Designing a nanobody against phosphonoacetate hydrolase

The surface this nanobody covers on bacterial phosphonoacetate hydrolase is made of strands, their neighboring loops and a little helix, and it mixes charged side chains with hydrophobic ones. All structures and binding effects here come from computation, not measurement.

Target sequence: MTDDVTKDSNGNILADGDSVTLIKDLKVKGSGGVTLKRGTLVKNIRLTGDTDEIEANVDKVRGLVLRTEFVKKA

Starting nanobody: EVQLQASGGGFVQPGGSLRLSCAASGATSEIDAMGWFRQAPGKEREFVSAITARSPPKHYYADSVKGRFTISRDNSKNTVYLQMNSLRAEDTATYYCAWKSKTYEEVSSIYWGQGTQVTVSS

The predicted pose of the binder on its target:
């Protein structure tokens, strides 16, 4: 049951409402394609039940799902 | 494009049960998982449960609903159900059916349907 805890890329525990930063550039699917740059601050994250991912709204992109291996706790 | 149609909400007494249904149509091959989130007045939206589209499926539950709620889907994989047992006042919320897209270039997205009200009150 060690999979019950969501952790960032460094092993820090993540919870609803936390902030994270991206550790690499990530392309968001869609027309025109938006790239979220390394270092972008992502606020008010939400856990999704899958400990390998989080959900957040970033700028105008709603419902974005990020893998925890690509973020670090701010 | 994927369309979601949710149903099954209503009023129920504490300890009671409700079953929510959510049917997906359209580009359903893009669905990686379906599930439920909820939002009570004055609170942030929170995860409730999800089931993956794979065989065999994985089932996910928020800690607050484990043992009381059961997520399932039909053989077509286009309709998911949330059986809610032992309901409590704190389960009162608008429940949103949602689907998660397959991963594209390391990112995916969650999309929300219309909400259905669940009210647990004596």
């Amino acid at each position: 049951m060690t999979d019950d805890v969501t952790k960032d890329s460094n092993g820090n525990i993540l919870a609803d409402g936390d902030s994270v930063t991206l550790i690499k550039d990530l392309k968001v699917k869609g027309s025109g394609g938006v790239t979220l740059k390394r270092g972008t601050l992502v606020k008010n994250i939400r856990l999704t039940g899958d400990t390998d991912e989080i959900e957040a709204n970033v700028d105008k992109v709603r419902g974005l799902v990020l893998r925890t291996e690509f973020v670090k706790k701010a | 494009e994927v369309q979601l149609q949710a149903s099954g909400g209503g009023f129920v007494q504490p300890g009671g049960s409700l079953r929510l249904s959510c049917a997906a149509s359209g580009a359903t091959s893009e669905i990686d998982a379906m599930g439920w989130f909820r939002q009570a007045p004055g609170k942030e939206r929170e995860f409730v449960s999800a089931i993956t589209a794979r065989s065999p499926p994985k089932h996910y539950y928020a800690d607050s609903v484990k043992g009381r709620f059961t997520i399932s889907r039909d053989n077509s994989k286009n309709t998911v159900y949330l059986q809610m047992n032992s309901l409590r006042a704190e389960d009162t919320a608008t429940y949103y059916c949602a689907w998660k897209s397959k991963t594209y270039e390391e990112v995916s997205s969650i999309y929300w349907g219309q909400g259905t009200q669940v009210t647990v009150s004596s």

Numbering runs sequentially along each chain, not by an antibody scheme. At the start, the binder's framework rests on target R46 and T48 to D50, while its CDR3 loop runs along target G63 to V65 and reaches toward K24, K27 and K29. Each candidate is compared with the working design, the best so far. Mutated positions always belong to the binder.

1. Q: T103, in CDR3, has no steady contact with the target. What comes of changing T to E at position 103? A: The mutation is predicted to be advantageous, and it enters the working design. E103 forms a salt bridge with target R67, so the gain probably comes from giving an idle position a complementary charge.

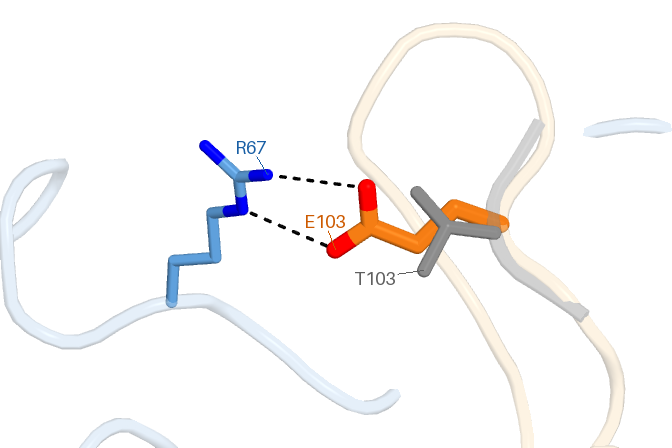
T to E at position 103 near target R67, with the old side chain gray, the new one orange and target residues blue. The close-ups each come from a single predicted structure, whose polar contacts are dashed; the discussion ignores those that don't recur across predictions.

2. Q: I110 lies against target E55 and V65, and its backbone hydrogen-bonds to that of G63. How does I to D at position 110 fare? A: It is predicted to be severely damaging, and no reliable bound arrangement emerges. Aspartate likely sacrifices hydrophobic contact with V65 while bringing a negative charge up to E55.

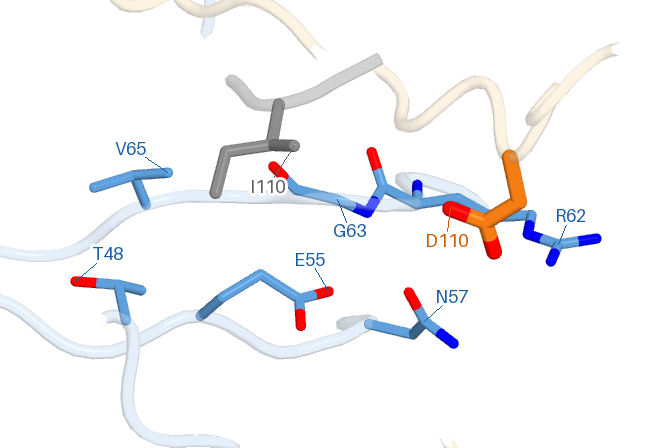
I to D at position 110, overlaid on the earlier pose, with target residues including E55, G63 and V65.

3. Q: S108 shares a backbone hydrogen bond with target V65, and S109 only grazes G63 to V65. What if we make S to G at position 108 and S to K at position 109? A: The pair is predicted to be damaging and is dropped. G108 keeps the bond, K109 merely brushes target V61, R62, G63 and V65, and binder V107 gains contact with target L66. Glycine may loosen the loop, or lysine may sit poorly near R62; we cannot separate the two.

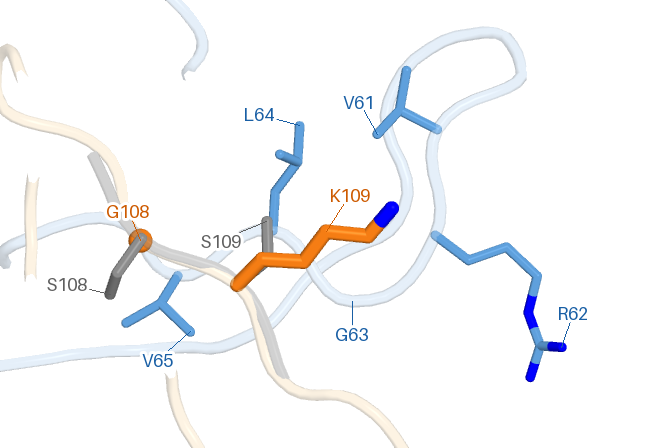
S to G at position 108 and S to K at position 109, beside target V61 to V65.

4. Q: Y104 rests against target K29. What does Y to F at position 104 do? A: It is predicted to be tolerated, with essentially no change, so tyrosine stays. F104 touches both K27 and K29 of the target, and the hydroxyl appears to contribute little.

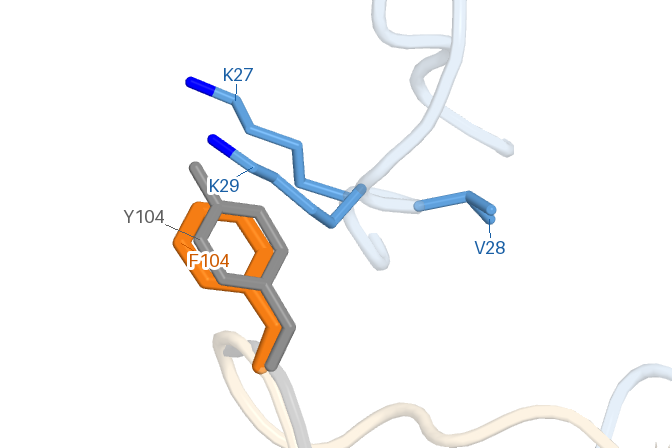
Y to F at position 104, with target K27, V28 and K29.

5. Q: E106 forms a salt bridge with target K24 and leans on F70, while S108 bonds to the V65 backbone. What follows from E to W at position 106 with S to N at position 108? A: Together they are predicted to be highly damaging, leaving the binder without a trustworthy placement. Both side chains grow, so crowding is plausible, but either could be responsible.

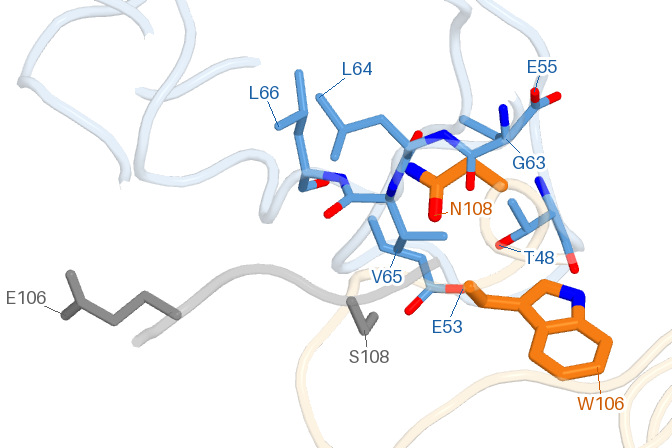
E to W at position 106 and S to N at position 108, overlaid on the earlier pose, with target residues including E53, V65 and L66.

6. Q: E105 touches target K27 and forms a salt bridge with it, S108 bonds to the V65 backbone, and S109 skims G63 to V65. What about E to N at position 105, S to A at position 108 and S to T at position 109? A: This candidate is predicted to be advantageous, and all three mutations are carried forward. N105 still touches K27, without the salt bridge. A108 keeps the backbone bond and adds contact with V65, while T109 settles against G63. A closer fit along this stretch may outweigh the lost charge pair, though the credit is shared.

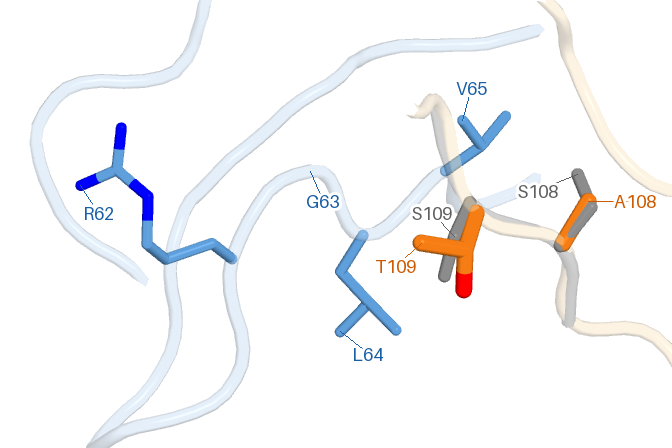
S to A at position 108 and S to T at position 109, beside target R62 to V65.

7. Q: E106 pairs with target K24 and touches F70, and T109 sits against G63. What happens with E to R at position 106 and T to Y at position 109? A: The combination is predicted to be advantageous and becomes the working design. Y109 lies against target K29, V61 and L64 and hydrogen-bonds to the K29 backbone. R106 keeps the F70 contact but puts a like charge near K24, and binder Y104 and N105 slip from their hold on K29 and K27. The tyrosine's new contacts plausibly outweigh these costs, although it is not tested alone.

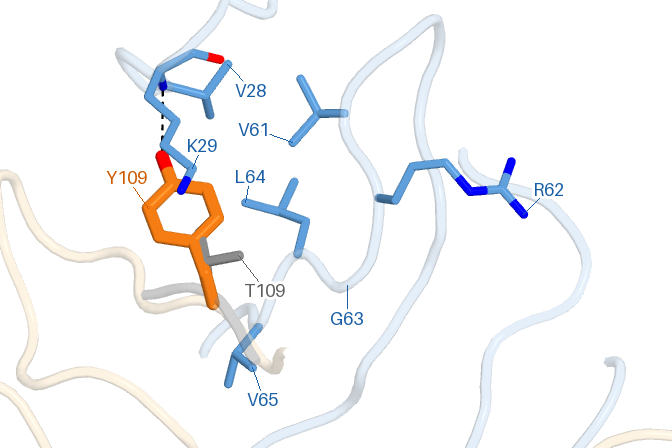
T to Y at position 109, with target V28, K29 and V61 to V65.

8. Q: E103 pairs with target R67, Y109 reaches K29, V61 and L64, and Y111 now hydrogen-bonds to K29. How do E to Q at position 103, Y to F at position 109 and Y to S at position 111 fare together? A: They are predicted to be strongly damaging. Q103 scarcely meets R67, F109 only grazes R62 to V65, S111 has no steady partner, and binder A108 loses its close fit against V65. Losing the salt bridge and the bonds to K29 likely all contributes, in unknown shares.

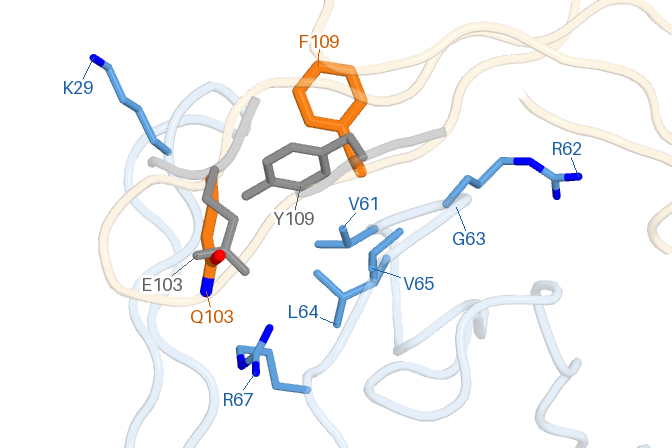
Y to F at position 109 and E to Q at position 103, with target residues including K29, L64 and R67.

9. Q: Y109 touches target K29, V61 and L64 and bonds to the K29 backbone. What does Y to W at position 109 bring? A: This single mutation is predicted to be severely damaging. W109 touches the same residues and V28, but the hydrogen bond is gone. Binder Y104 regains target K29, and binder R45 approaches the like-charged target R62. The site seems to prefer tyrosine's shape and hydroxyl to a larger ring.

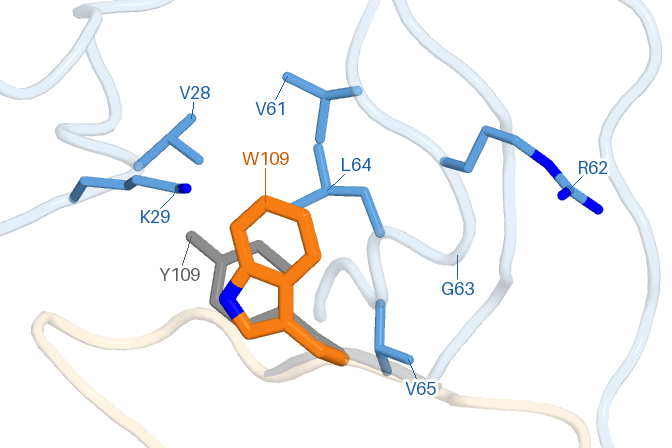
Y to W at position 109, with target V28, K29 and V61 to V65.

10. Q: E103 pairs with target R67, R106 touches F70 near K24, and A108 fits against V65 and bonds to its backbone. What of E to L at position 103, R to P at position 106 and A to I at position 108? A: The prediction is heavy damage, with no dependable complex to inspect. Leucine cannot form the salt bridge, proline constrains the loop and isoleucine may crowd V65; any of these could matter.

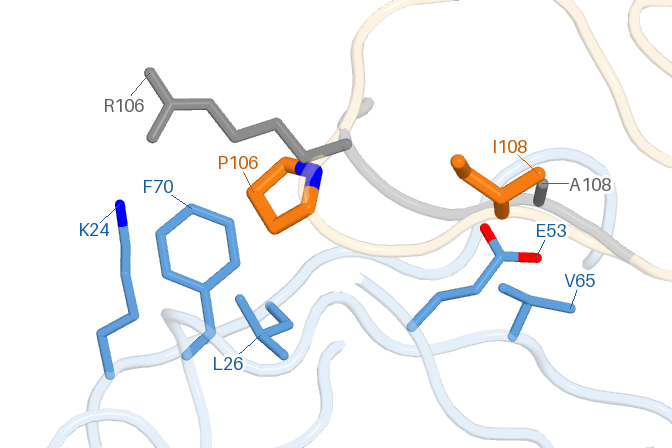
R to P at position 106 and A to I at position 108, with target K24, L26, E53, V65 and F70.

11. Q: R106 leans on target F70, with its charge close to K24. What results from R to Y at position 106? A: The exchange is predicted to be tolerated, leaving things about level, and arginine remains. Y106 keeps the F70 contact without the like charge. That suggests charge matters little here.

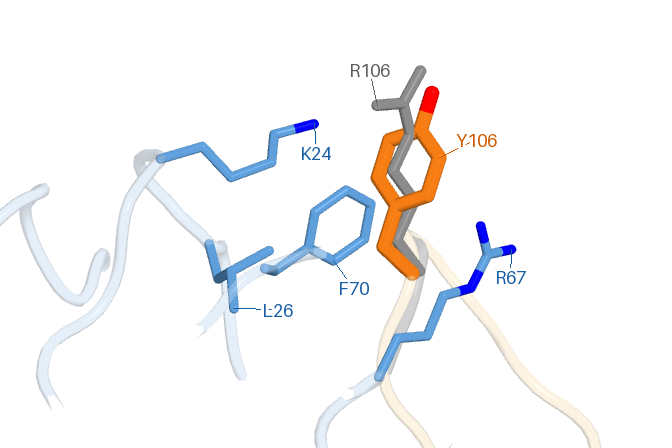
R to Y at position 106, with target K24, L26, R67 and F70.

12. Q: Y109 reaches target K29, V61 and L64, while I110 covers E55 and V65 and bonds to the G63 backbone. What if we make Y to D at position 109 and I to N at position 110? A: Severe damage is predicted, and the binder's position becomes uncertain. Small polar residues probably cannot supply the hydrophobic contact these neighbors provide, which agrees with the aspartate result at 110.

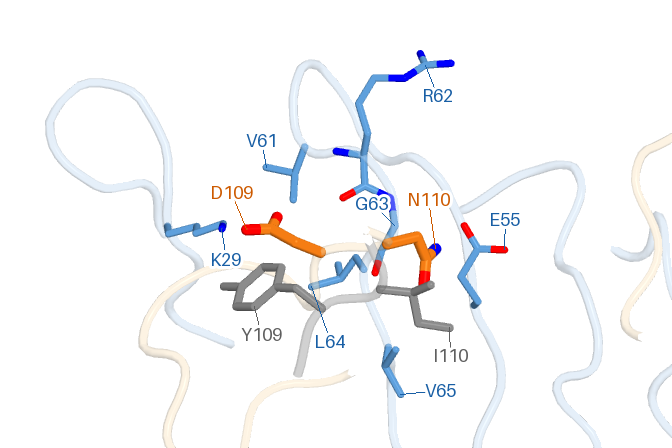
Y to D at position 109 and I to N at position 110, overlaid on the earlier pose, with target K29, E55 and V61 to V65.

13. Q: A108 nestles against target V65, and Y111 hydrogen-bonds to K29. How does A to V at position 108 with Y to H at position 111 turn out? A: This pair is predicted to be very damaging and yields no convincing bound structure. Branched valine may be too bulky beside the paired backbones, or histidine may fail to reach K29.

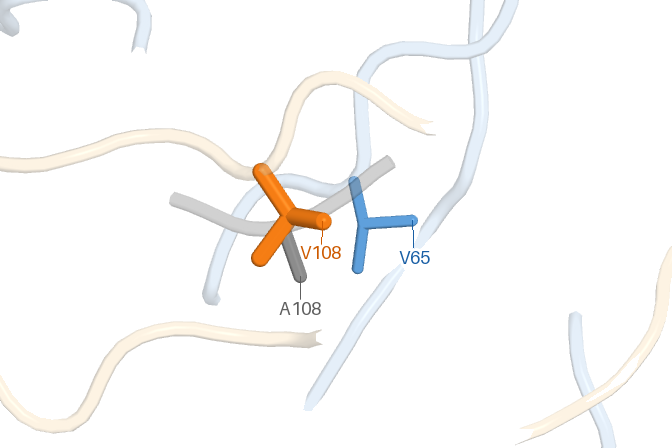
A to V at position 108, beside target V65.

14. Q: E30, in CDR1, has no steady contact in the working design, A108 sits against target V65, and Y109 reaches K29, V61 and L64. What comes of E to S at position 30, A to G at position 108 and Y to R at position 109? A: The candidate is predicted to be greatly damaging. S30 stays idle, G108 keeps only the backbone bond, and R109 touches V61 and bonds to target S31. Binder E103 trades target R67 for K29, and binder K102 comes near the like-charged R67. Binder E44 and K100 lose contact with target R46 and V65, respectively. The loop seems to settle differently, though no one mutation can be blamed.

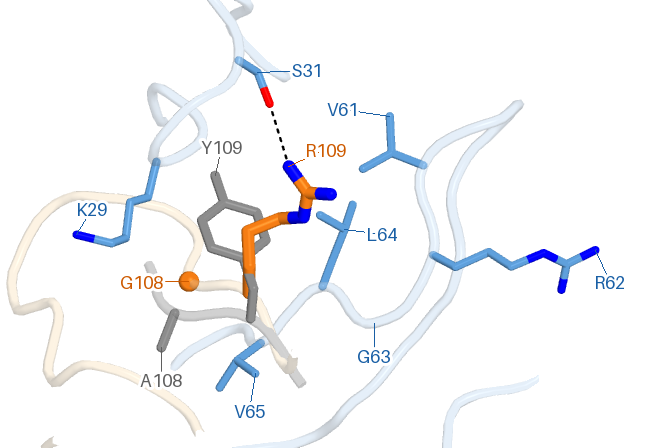
Y to R at position 109 and A to G at position 108, with target K29, S31 and V61 to V65.

15. Q: N105 only brushes target K27, and A108 lies against V65. What about N to Q at position 105 with A to N at position 108? A: The two are predicted to be deeply damaging, and no placement can be trusted. Since 105 contributes little contact, crowding at 108 is the likelier cause, but that remains an inference.

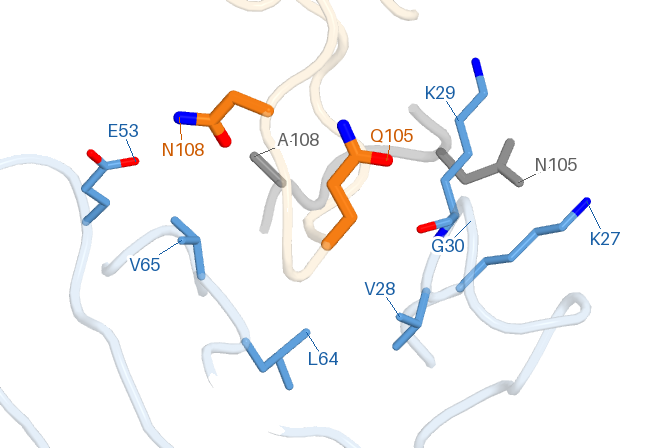
A to N at position 108 and N to Q at position 105, with target residues including K27, E53 and V65.

16. Q: K100 forms a salt bridge with target E53 and touches V65, R106 leans on F70, and Y111 bonds to K29. What follows from K to Y at position 100, R to D at position 106 and Y to R at position 111? A: Again the prediction is severe damage, without a credible bound arrangement. Tyrosine cannot replace the charge pair with E53, and R111 could repel K29, but the separate effects are unknown.

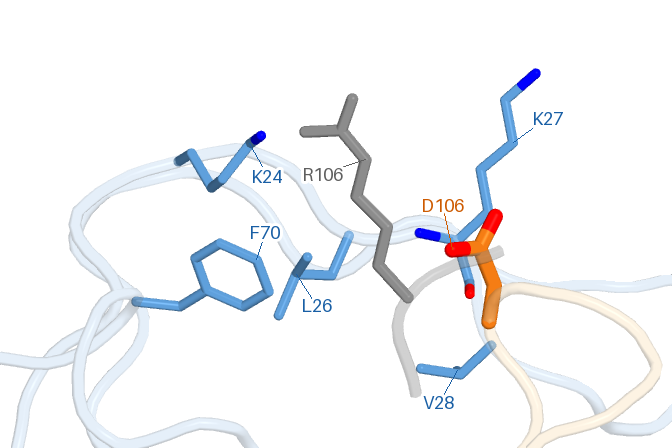
R to D at position 106, overlaid on the earlier pose, with target K24, L26, K27, V28 and F70.

The best design overall is candidate 7, which differs from the start by E103, N105, R106, A108 and Y109. It is predicted to bind far better, with a confidently modelled interface.

Final nanobody: EVQLQASGGGFVQPGGSLRLSCAASGATSEIDAMGWFRQAPGKEREFVSAITARSPPKHYYADSVKGRFTISRDNSKNTVYLQMNSLRAEDTATYYCAWKSKEYNRVAYIYWGQGTQVTVSS

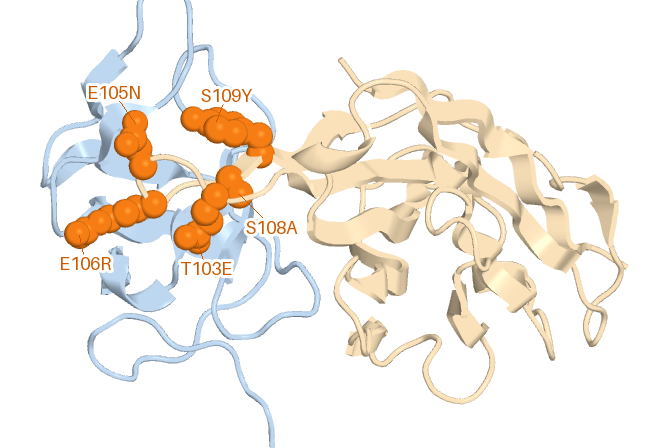
The whole final complex, with the target pale blue, the binder pale orange and side chains that differ from the start as orange spheres.

What does this target want? The predictions favor a CDR3 that pairs its backbone with target V65 and G63 through binder positions 108 and 110. They favor hydrophobic isoleucine at 110, tyrosine at 109 to touch target V61 and L64 and bond to the K29 backbone, and an acid at 103 for target R67. Alanine suits 108, although that position is never changed alone.

The favored design also keeps binder K100 paired with target E53, V107 against L26 and L64, and Y111 bonded to K29. From the framework, E44, F47, Y60 and W112 cover target R46, T48 to D50, E55 and G63. There is some latitude at 104, where phenylalanine can replace tyrosine, and at 106, where glutamate, arginine and tyrosine all reach target F70.

The predictions argue most directly against aspartate at 110 and tryptophan at 109. On the weaker evidence of combined mutations, they also discourage glycine or bulkier residues at 108, replacing the tyrosine at 111, and removing the charges at 100 and 103.